# An antibody Fv at a helix and loop surface of CopZ

The target was CopZ, a copper chaperone from Bacteroides. Its site comprised a helix and neighbouring loops.

Target sequence: MKTKLILSVFAIFFAINTVSAKEIKSLTLKVEDMMCEIHEAKITNMLRFEKGVKEIKTDVPSRIVIIKYDAEKNTPEKLIKSFEKVKCTAVLVPDTTEKKTDK

Starting Fv: VH: QVQLVQSGAEVKKPGASVKVSCKASGYTFTDYFIHWVRQAPGQGLEWMGYINLINGNIKYNEKFRGKATMTSDTSASTAYMELSSLRSDDTAVYYCARIDPSIIGMDYWGQGTTVTVSS VL: DIVMTQSPSTLSASVGDRVTITCKASQDISSFLAWYQQKPGKAPKLLISDADTLQSGVPSRFSGSGSGTEFTLTISSLQPDDFATYFCQQYKSSSLTFGQGTKLEIK

In silico complex, binder last:
Amino acid sequence: MKTKLILSVFAIFFAINTVSAKEIKSLTLKVEDMMCEIHEAKITNMLRFEKGVKEIKTDVPSRIVIIKYDAEKNTPEKLIKSFEKVKCTAVLVPDTTEKKTDK
Amino acid sequence: QVQLVQSGAEVKKPGASVKVSCKASGYTFTDYFIHWVRQAPGQGLEWMGYINLINGNIKYNEKFRGKATMTSDTSASTAYMELSSLRSDDTAVYYCARIDPSIIGMDYWGQGTTVTVSS
Amino acid sequence: DIVMTQSPSTLSASVGDRVTITCKASQDISSFLAWYQQKPGKAPKLLISDADTLQSGVPSRFSGSGSGTEFTLTISSLQPDDFATYFCQQYKSSSLTFGQGTKLEIK
Repeated sequence: MKTKLILSVFAIFFAINTVSAKEIKSLTLKVEDMMCEIHEAKITNMLRFEKGVKEIKTDVPSRIVIIKYDAEKNTPEKLIKSFEKVKCTAVLVPDTTEKKTDK
Repeated sequence: QVQLVQSGAEVKKPGASVKVSCKASGYTFTDYFIHWVRQAPGQGLEWMGYINLINGNIKYNEKFRGKATMTSDTSASTAYMELSSLRSDDTAVYYCARIDPSIIGMDYWGQGTTVTVSS
Repeated sequence: DIVMTQSPSTLSASVGDRVTITCKASQDISSFLAWYQQKPGKAPKLLISDADTLQSGVPSRFSGSGSGTEFTLTISSLQPDDFATYFCQQYKSSSLTFGQGTKLEIK
């Protein structure tokens, strides 16, 4: 947290030297290997045990996995790498992508 | 102790039906899939379909669609497979097997049910 | 359907031999392949999942490798208990298929 951004970090440091209030983040991944409910079940079971994971949503037809997680306990890079445990590859969908319609 | 216990051997005439049961114990029945696999005498293994007991979805091998009917009774931790319009080439050992979603593979199998179709 | 073809269909070997059984898929199945052992009159037993992951209680002389379309099961030093029929099985798709089997016989 530092900064040349020393001014911004400095202001944050004095006001609230914490980012705890915003630690739940959303990660949207494309997982082409999730082509049926057998793989969906394996992926969701693996993710349940990753640190800081709070919610998992999957959509098999679109191959989309959405993970809500505690940013103090995990990172997108670590979560993406965790798919190697189930022999799958996950690819980041850009953060500006809102959740798909629930159909 | 995880265990799948199947119903006993059946001898049937062509045109009859048979219902094979598979009673599970030692684990939470509704956390897993149950697959059905047949093996004709001296032959390899042939996947027939599954019940996803997590959500209730059923998938048939298209070869057996209309021939096999898979059901379950979750209160009895029992899966069933019924075969209709039996022919002599339906003579086989029929297995149930579970898939643990944390490992994909049929990690526990029933002992098999021999169905013999003869006139 | 994804066709799984095993070779050889029958393999004769002696105790202590290194044995390799091959399984070929008709299309890319990534690493979504399992290996089973079956002895006469018994249900199959899962040996390996995800092409290379040894199941609990399976002897370390068993190993699996491969990805895509070609996979191998290796027994590094054959034991008397290993004479059986071996099946591969793909689960890339929800329409599962087995190979035709490889019977491993004592020479």

All structures and binding outcomes were computed rather than measured. Residues are numbered sequentially along each chain.

In the starting model, heavy-chain Tyr50, Asn52, Asn55 and Asn57 hydrogen-bonded to CopZ Glu37, while heavy-chain Phe33, Tyr50 and Ile104 surrounded CopZ Ile38. The light chain's partners included CopZ Met35, Cys36, His39, Lys42 and Lys87. Each step was made on the baseline, the best design up to that point, and compared with it.

## The helix face and the Met35–Cys36 loop of CopZ

Taken together, aspartate in place of heavy-chain Ser102 and glycine in place of light-chain Ser93 were predicted to weaken binding. Asp102 gained a hydrogen bond to CopZ Asn45, but heavy-chain Tyr50 lost its hold on CopZ Glu37, and light-chain Ser94 left CopZ Cys36. Glycine may have loosened its loop, although this step did not separate the changes. Neither was kept.

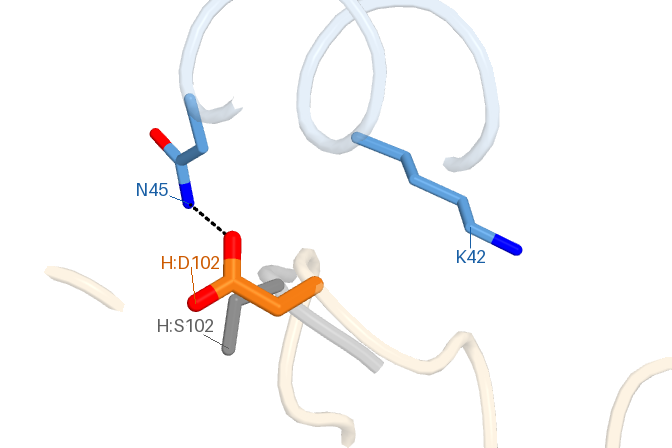
Aspartate (orange) in place of heavy-chain Ser102 (gray), with CopZ Lys42 and Asn45 (blue). In every panel, a dashed line is a polar contact in that particular model; only those that persist from model to model count as bonds in the text.

For serine in place of light-chain Tyr91, the computed effect was negligible, and the baseline stood. Packing against CopZ His39 disappeared while the backbone hydrogen bond to it survived, suggesting that the ring was dispensable.

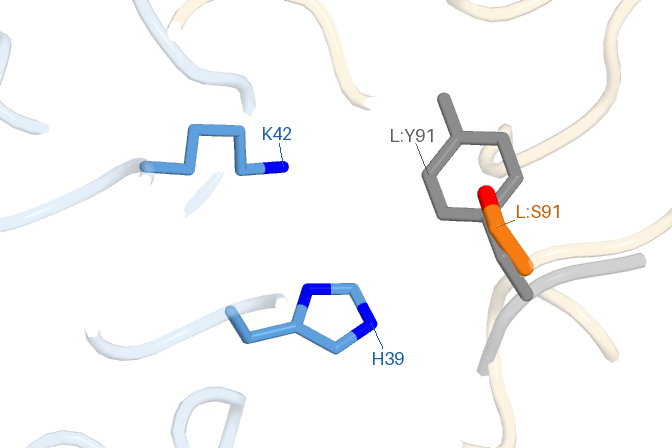
Serine in place of light-chain Tyr91, with CopZ His39 and Lys42.

When methionine was introduced in place of heavy-chain Phe33, and aspartate in place of heavy-chain Pro101, predicted binding weakened. Methionine still lay against CopZ Glu37 and Ile38, but both positions lost CopZ Ala41. Uncovering this small nonpolar residue may have been the cost, and the pair was dropped.

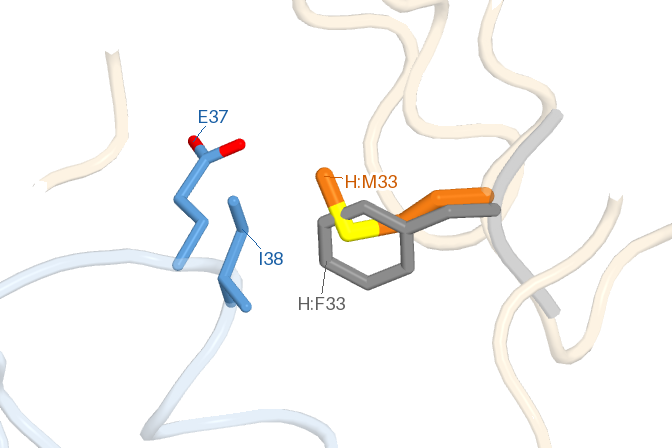
Methionine in place of heavy-chain Phe33, with CopZ Glu37 and Ile38 and the old binder overlaid on the new pose.

Methionine in place of heavy-chain Ile99 enhanced predicted affinity and entered the baseline. Isoleucine at this CDR-H3 position had made no lasting target contact, whereas methionine met CopZ Ile38. Its longer, unbranched side chain probably supplied the reach to this hydrophobic surface.

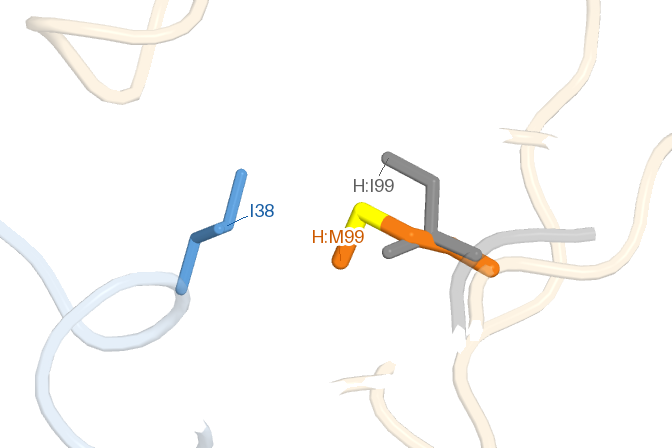
Methionine in place of heavy-chain Ile99, with CopZ Ile38.

Engineered into that baseline, isoleucine in place of light-chain Ser94 loosened modelled binding and was discarded. Both residues rested against CopZ Cys36, so the contacts did not explain the loss.

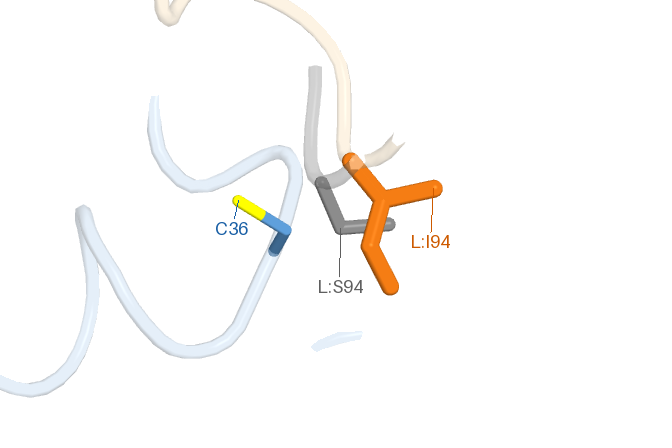
Isoleucine in place of light-chain Ser94, with CopZ Cys36.

The sequence containing isoleucine in place of light-chain Tyr91 was predicted to bind about as tightly, and was not adopted. It kept the backbone bond to CopZ His39 and shifted its packing to CopZ Ile38. Heavy-chain Ile104 meanwhile lost that same residue, so gain and loss may have cancelled.

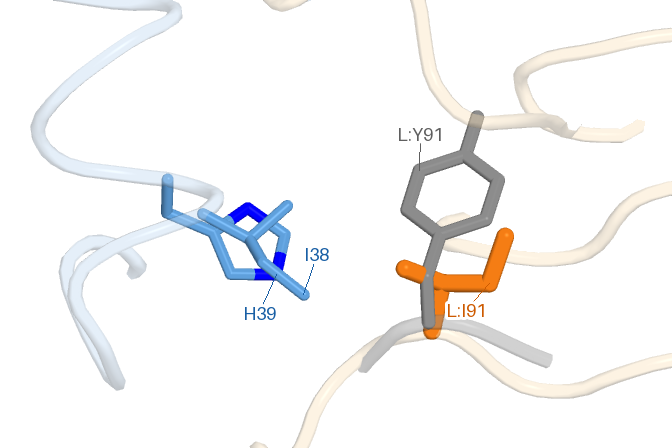
Isoleucine in place of light-chain Tyr91, with CopZ Ile38 and His39.

Taken together, threonine in place of light-chain Tyr91 and tyrosine in place of light-chain Lys92 were predicted to tighten binding, and both were carried forward. Both backbones bonded to CopZ His39, and Tyr92 took over the lysine's contact with CopZ Met35. Light-chain Thr53 gained a hydrogen bond to CopZ Lys87, while light-chain Asp50 lost its salt bridge to CopZ Lys42, and heavy-chain Phe33 and Asn52 stopped packing against CopZ Glu37. Aromatic rings pair well with methionine, a plausible source of the gain, but neither change was tested alone.

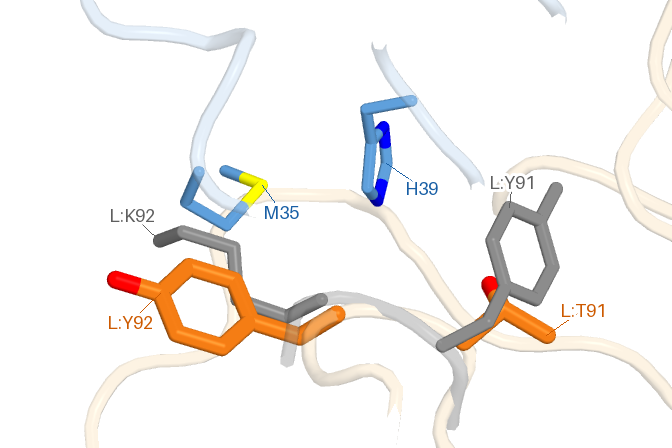
Threonine and tyrosine in place of light-chain Tyr91 and Lys92, respectively, with CopZ Met35 and His39.

## The CopZ helix from Glu37 to Lys42

For aspartate in place of heavy-chain Asn55, the computed effect was unfavorable, and asparagine stayed. An amide that had hydrogen-bonded to CopZ Glu37 became a carboxylate beside it, and the like charges presumably repelled.

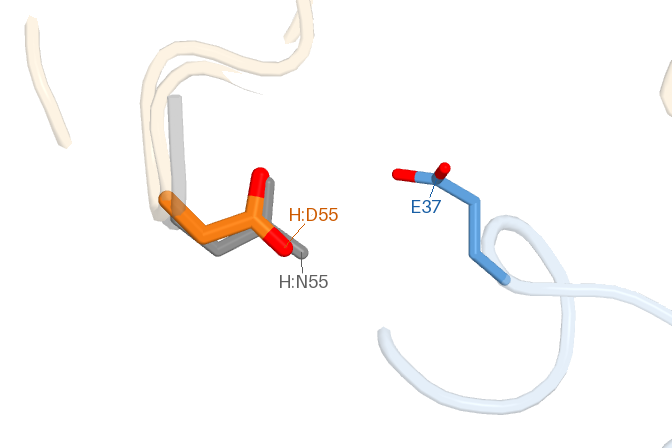
Aspartate in place of heavy-chain Asn55, with CopZ Glu37.

When arginine was introduced in place of heavy-chain Ile54, and leucine in place of heavy-chain Ile104, predicted binding stayed about the same. Arginine formed a salt bridge with CopZ Glu40 and a hydrogen bond to CopZ Thr44, and leucine retained isoleucine's contacts. Light-chain Thr53, however, lost its bond to CopZ Lys87. The new polar contacts may have done little more than repay that loss and the cost of shedding water. Neither change was kept.

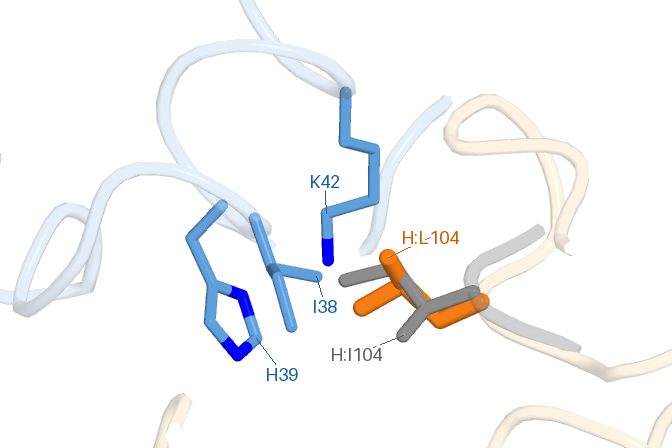
Leucine in place of heavy-chain Ile104, with CopZ Ile38, His39 and Lys42.

Tyrosine in place of heavy-chain Ile104 sharply reduced predicted affinity and was rejected. It still met CopZ Ile38, His39 and Lys42 and added a hydrogen bond to the histidine, but light-chain Phe32 and Thr53 lost CopZ Met35 and Lys87, respectively. The ring may have been too bulky here, disturbing the light chain's fit.

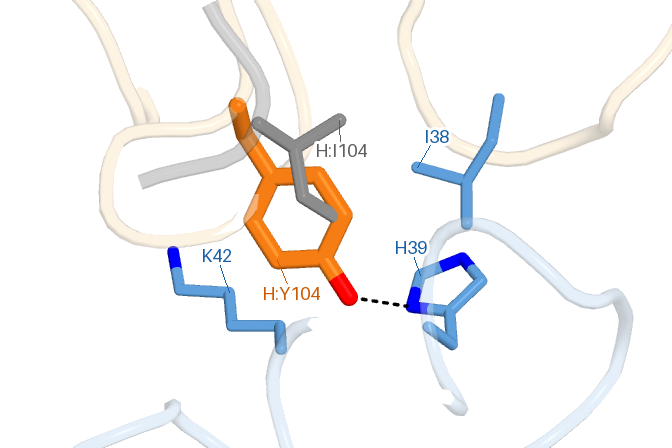
Tyrosine in place of heavy-chain Ile104, with CopZ Ile38, His39 and Lys42.

Engineered into the baseline, arginine in place of heavy-chain Asn52 preserved modelled binding and was not retained. Salt bridges to CopZ Glu37 and Glu40 replaced the asparagine's hydrogen bond, but heavy-chain Asn55 lost its own bond to Glu37, an apparently even exchange.

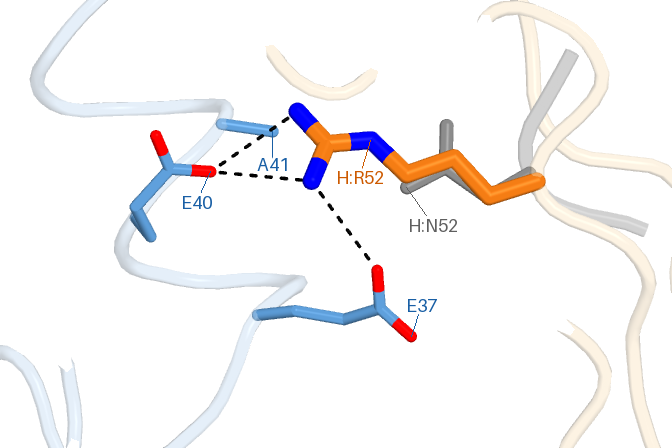
Arginine in place of heavy-chain Asn52, with CopZ Glu37, Glu40 and Ala41.

The sequence containing that same arginine plus asparagine in place of light-chain Ser93 was also predicted to bind with little change, leaving the baseline intact. The salt bridges recurred, and packing against CopZ Glu37 passed from heavy-chain Tyr50 to heavy-chain Asn57. Light-chain Asn93, like serine, only grazed CopZ Cys36.

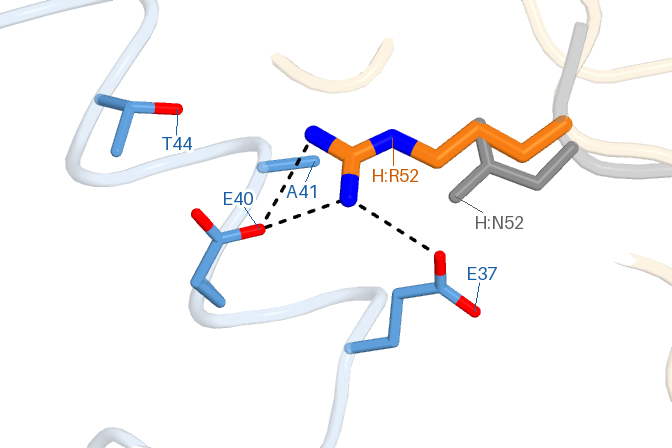
Arginine in place of heavy-chain Asn52, with CopZ Glu37, Glu40, Ala41 and Thr44.

Taken together, asparagine in place of heavy-chain Tyr50 and aspartate in place of heavy-chain Ile104 were predicted to weaken binding and were set aside. Asp104 and light-chain Asp50 gained salt bridges to CopZ Lys42. However, the tyrosine's bond to CopZ Glu37 vanished, as did close packing of both changed positions against CopZ Ile38. Charge pairing seemingly could not make up for these losses.

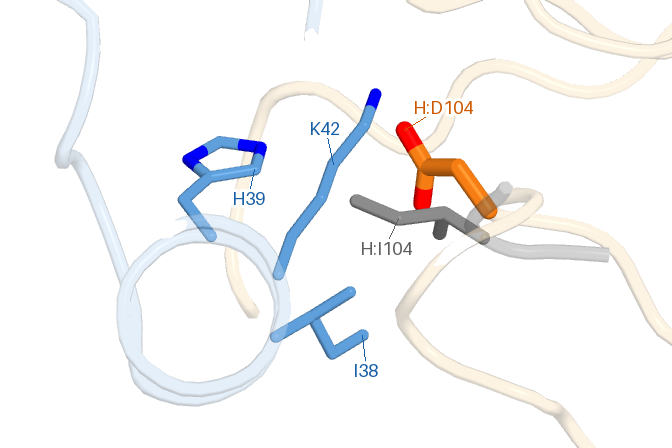
Aspartate in place of heavy-chain Ile104, with CopZ Ile38, His39 and Lys42.

## The edges of the site

For asparagine in place of light-chain Ser93 alone, the computed effect was negligible, and serine remained. Either residue merely brushed CopZ Cys36, consistent with a minor direct role.

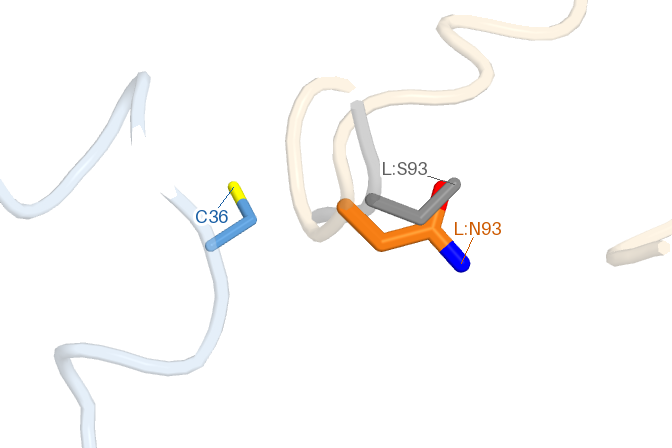
Asparagine in place of light-chain Ser93, with CopZ Cys36.

When proline was introduced in place of light-chain Phe32, predicted binding improved, and the change joined the baseline. Phenylalanine had touched CopZ Asp33, Met35 and His39, whereas proline kept only His39. Light-chain Asp50 gained a salt bridge to CopZ Lys87. The smaller, stiffer residue may have let the light chain settle more favorably.

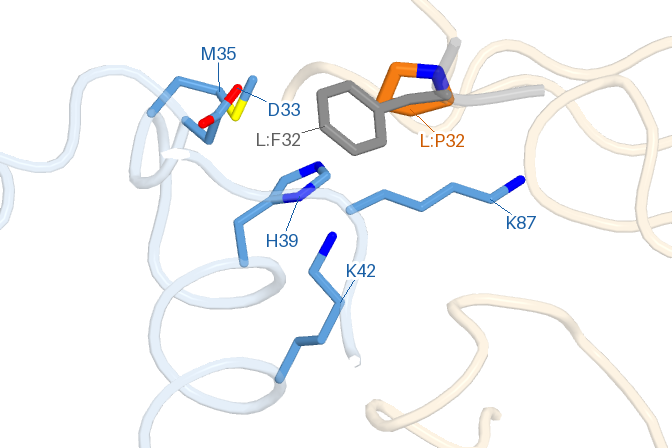
Proline in place of light-chain Phe32, with CopZ Asp33, Met35, His39, Lys42 and Lys87.

Tryptophan in place of heavy-chain Ile54 reduced predicted affinity and was dropped. Isoleucine had scarcely reached CopZ Ala41, while tryptophan spread across CopZ Thr44, Asn45 and Arg48. The added contacts gave no clear reason for the decline.

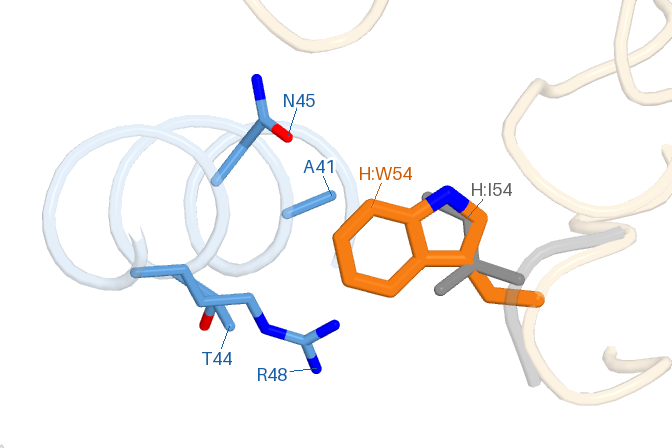
Tryptophan in place of heavy-chain Ile54, with CopZ Ala41, Thr44, Asn45 and Arg48.

Engineered into the baseline alone, aspartate in place of heavy-chain Ser102 preserved modelled binding and was not adopted. Serine had only skimmed CopZ Lys42, and aspartate again bonded to CopZ Asn45, without evident benefit. This pointed to light-chain Gly93 as the liability in the first step, although the baselines differed.

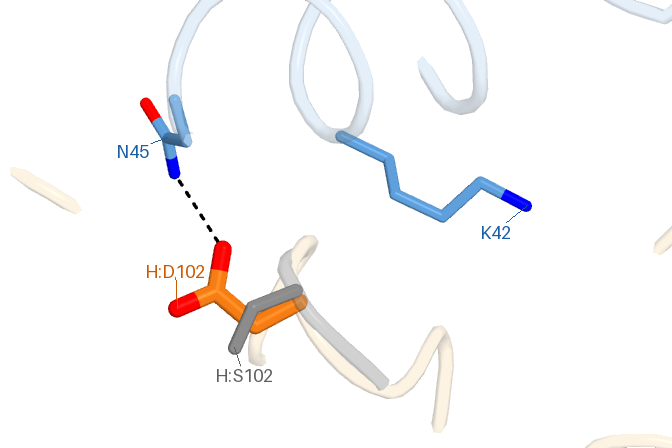
Aspartate in place of heavy-chain Ser102, with CopZ Lys42 and Asn45.

## The whole interface

The best design carried heavy-chain Met99 and light-chain Pro32, Thr91 and Tyr92. It was predicted to bind far better than the starting Fv, through a confidently modelled interface.

Final Fv: VH: QVQLVQSGAEVKKPGASVKVSCKASGYTFTDYFIHWVRQAPGQGLEWMGYINLINGNIKYNEKFRGKATMTSDTSASTAYMELSSLRSDDTAVYYCARMDPSIIGMDYWGQGTTVTVSS VL: DIVMTQSPSTLSASVGDRVTITCKASQDISSPLAWYQQKPGKAPKLLISDADTLQSGVPSRFSGSGSGTEFTLTISSLQPDDFATYFCQQTYSSSLTFGQGTKLEIK

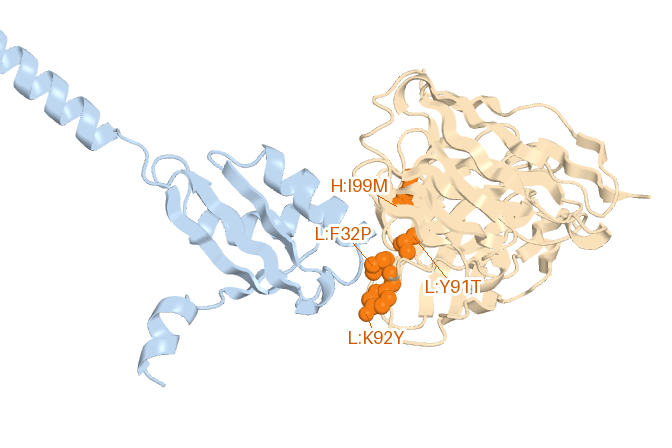
The final complex, with CopZ pale blue, the Fv pale orange and side chains that differ from the start as orange spheres.

The predictions favored a hydrophobic cover for CopZ Ile38 and Ala41, built from heavy-chain Phe33, Tyr50, Met99, Pro101 and an aliphatic residue at 104, with light-chain Leu96. Around CopZ Glu37 they favored hydrogen-bond donors at heavy-chain 50, 52, 55 and 57. In the light chain, the preferred arrangement combined Pro32 and the Thr91–Tyr92 pair at CopZ His39 and Met35, Ser94 beside CopZ Cys36, and Asp50, Asp52 and Thr53 around CopZ Lys87.

The predictions disfavored an acid at heavy-chain 55, isoleucine at light-chain 94, and large aromatics at heavy-chain 54 and especially 104. Paired changes that stripped nonpolar contacts from the helix also fared worse, while extra salt bridges or hydrogen bonds to CopZ Glu40 and Asn45 brought no predicted gain.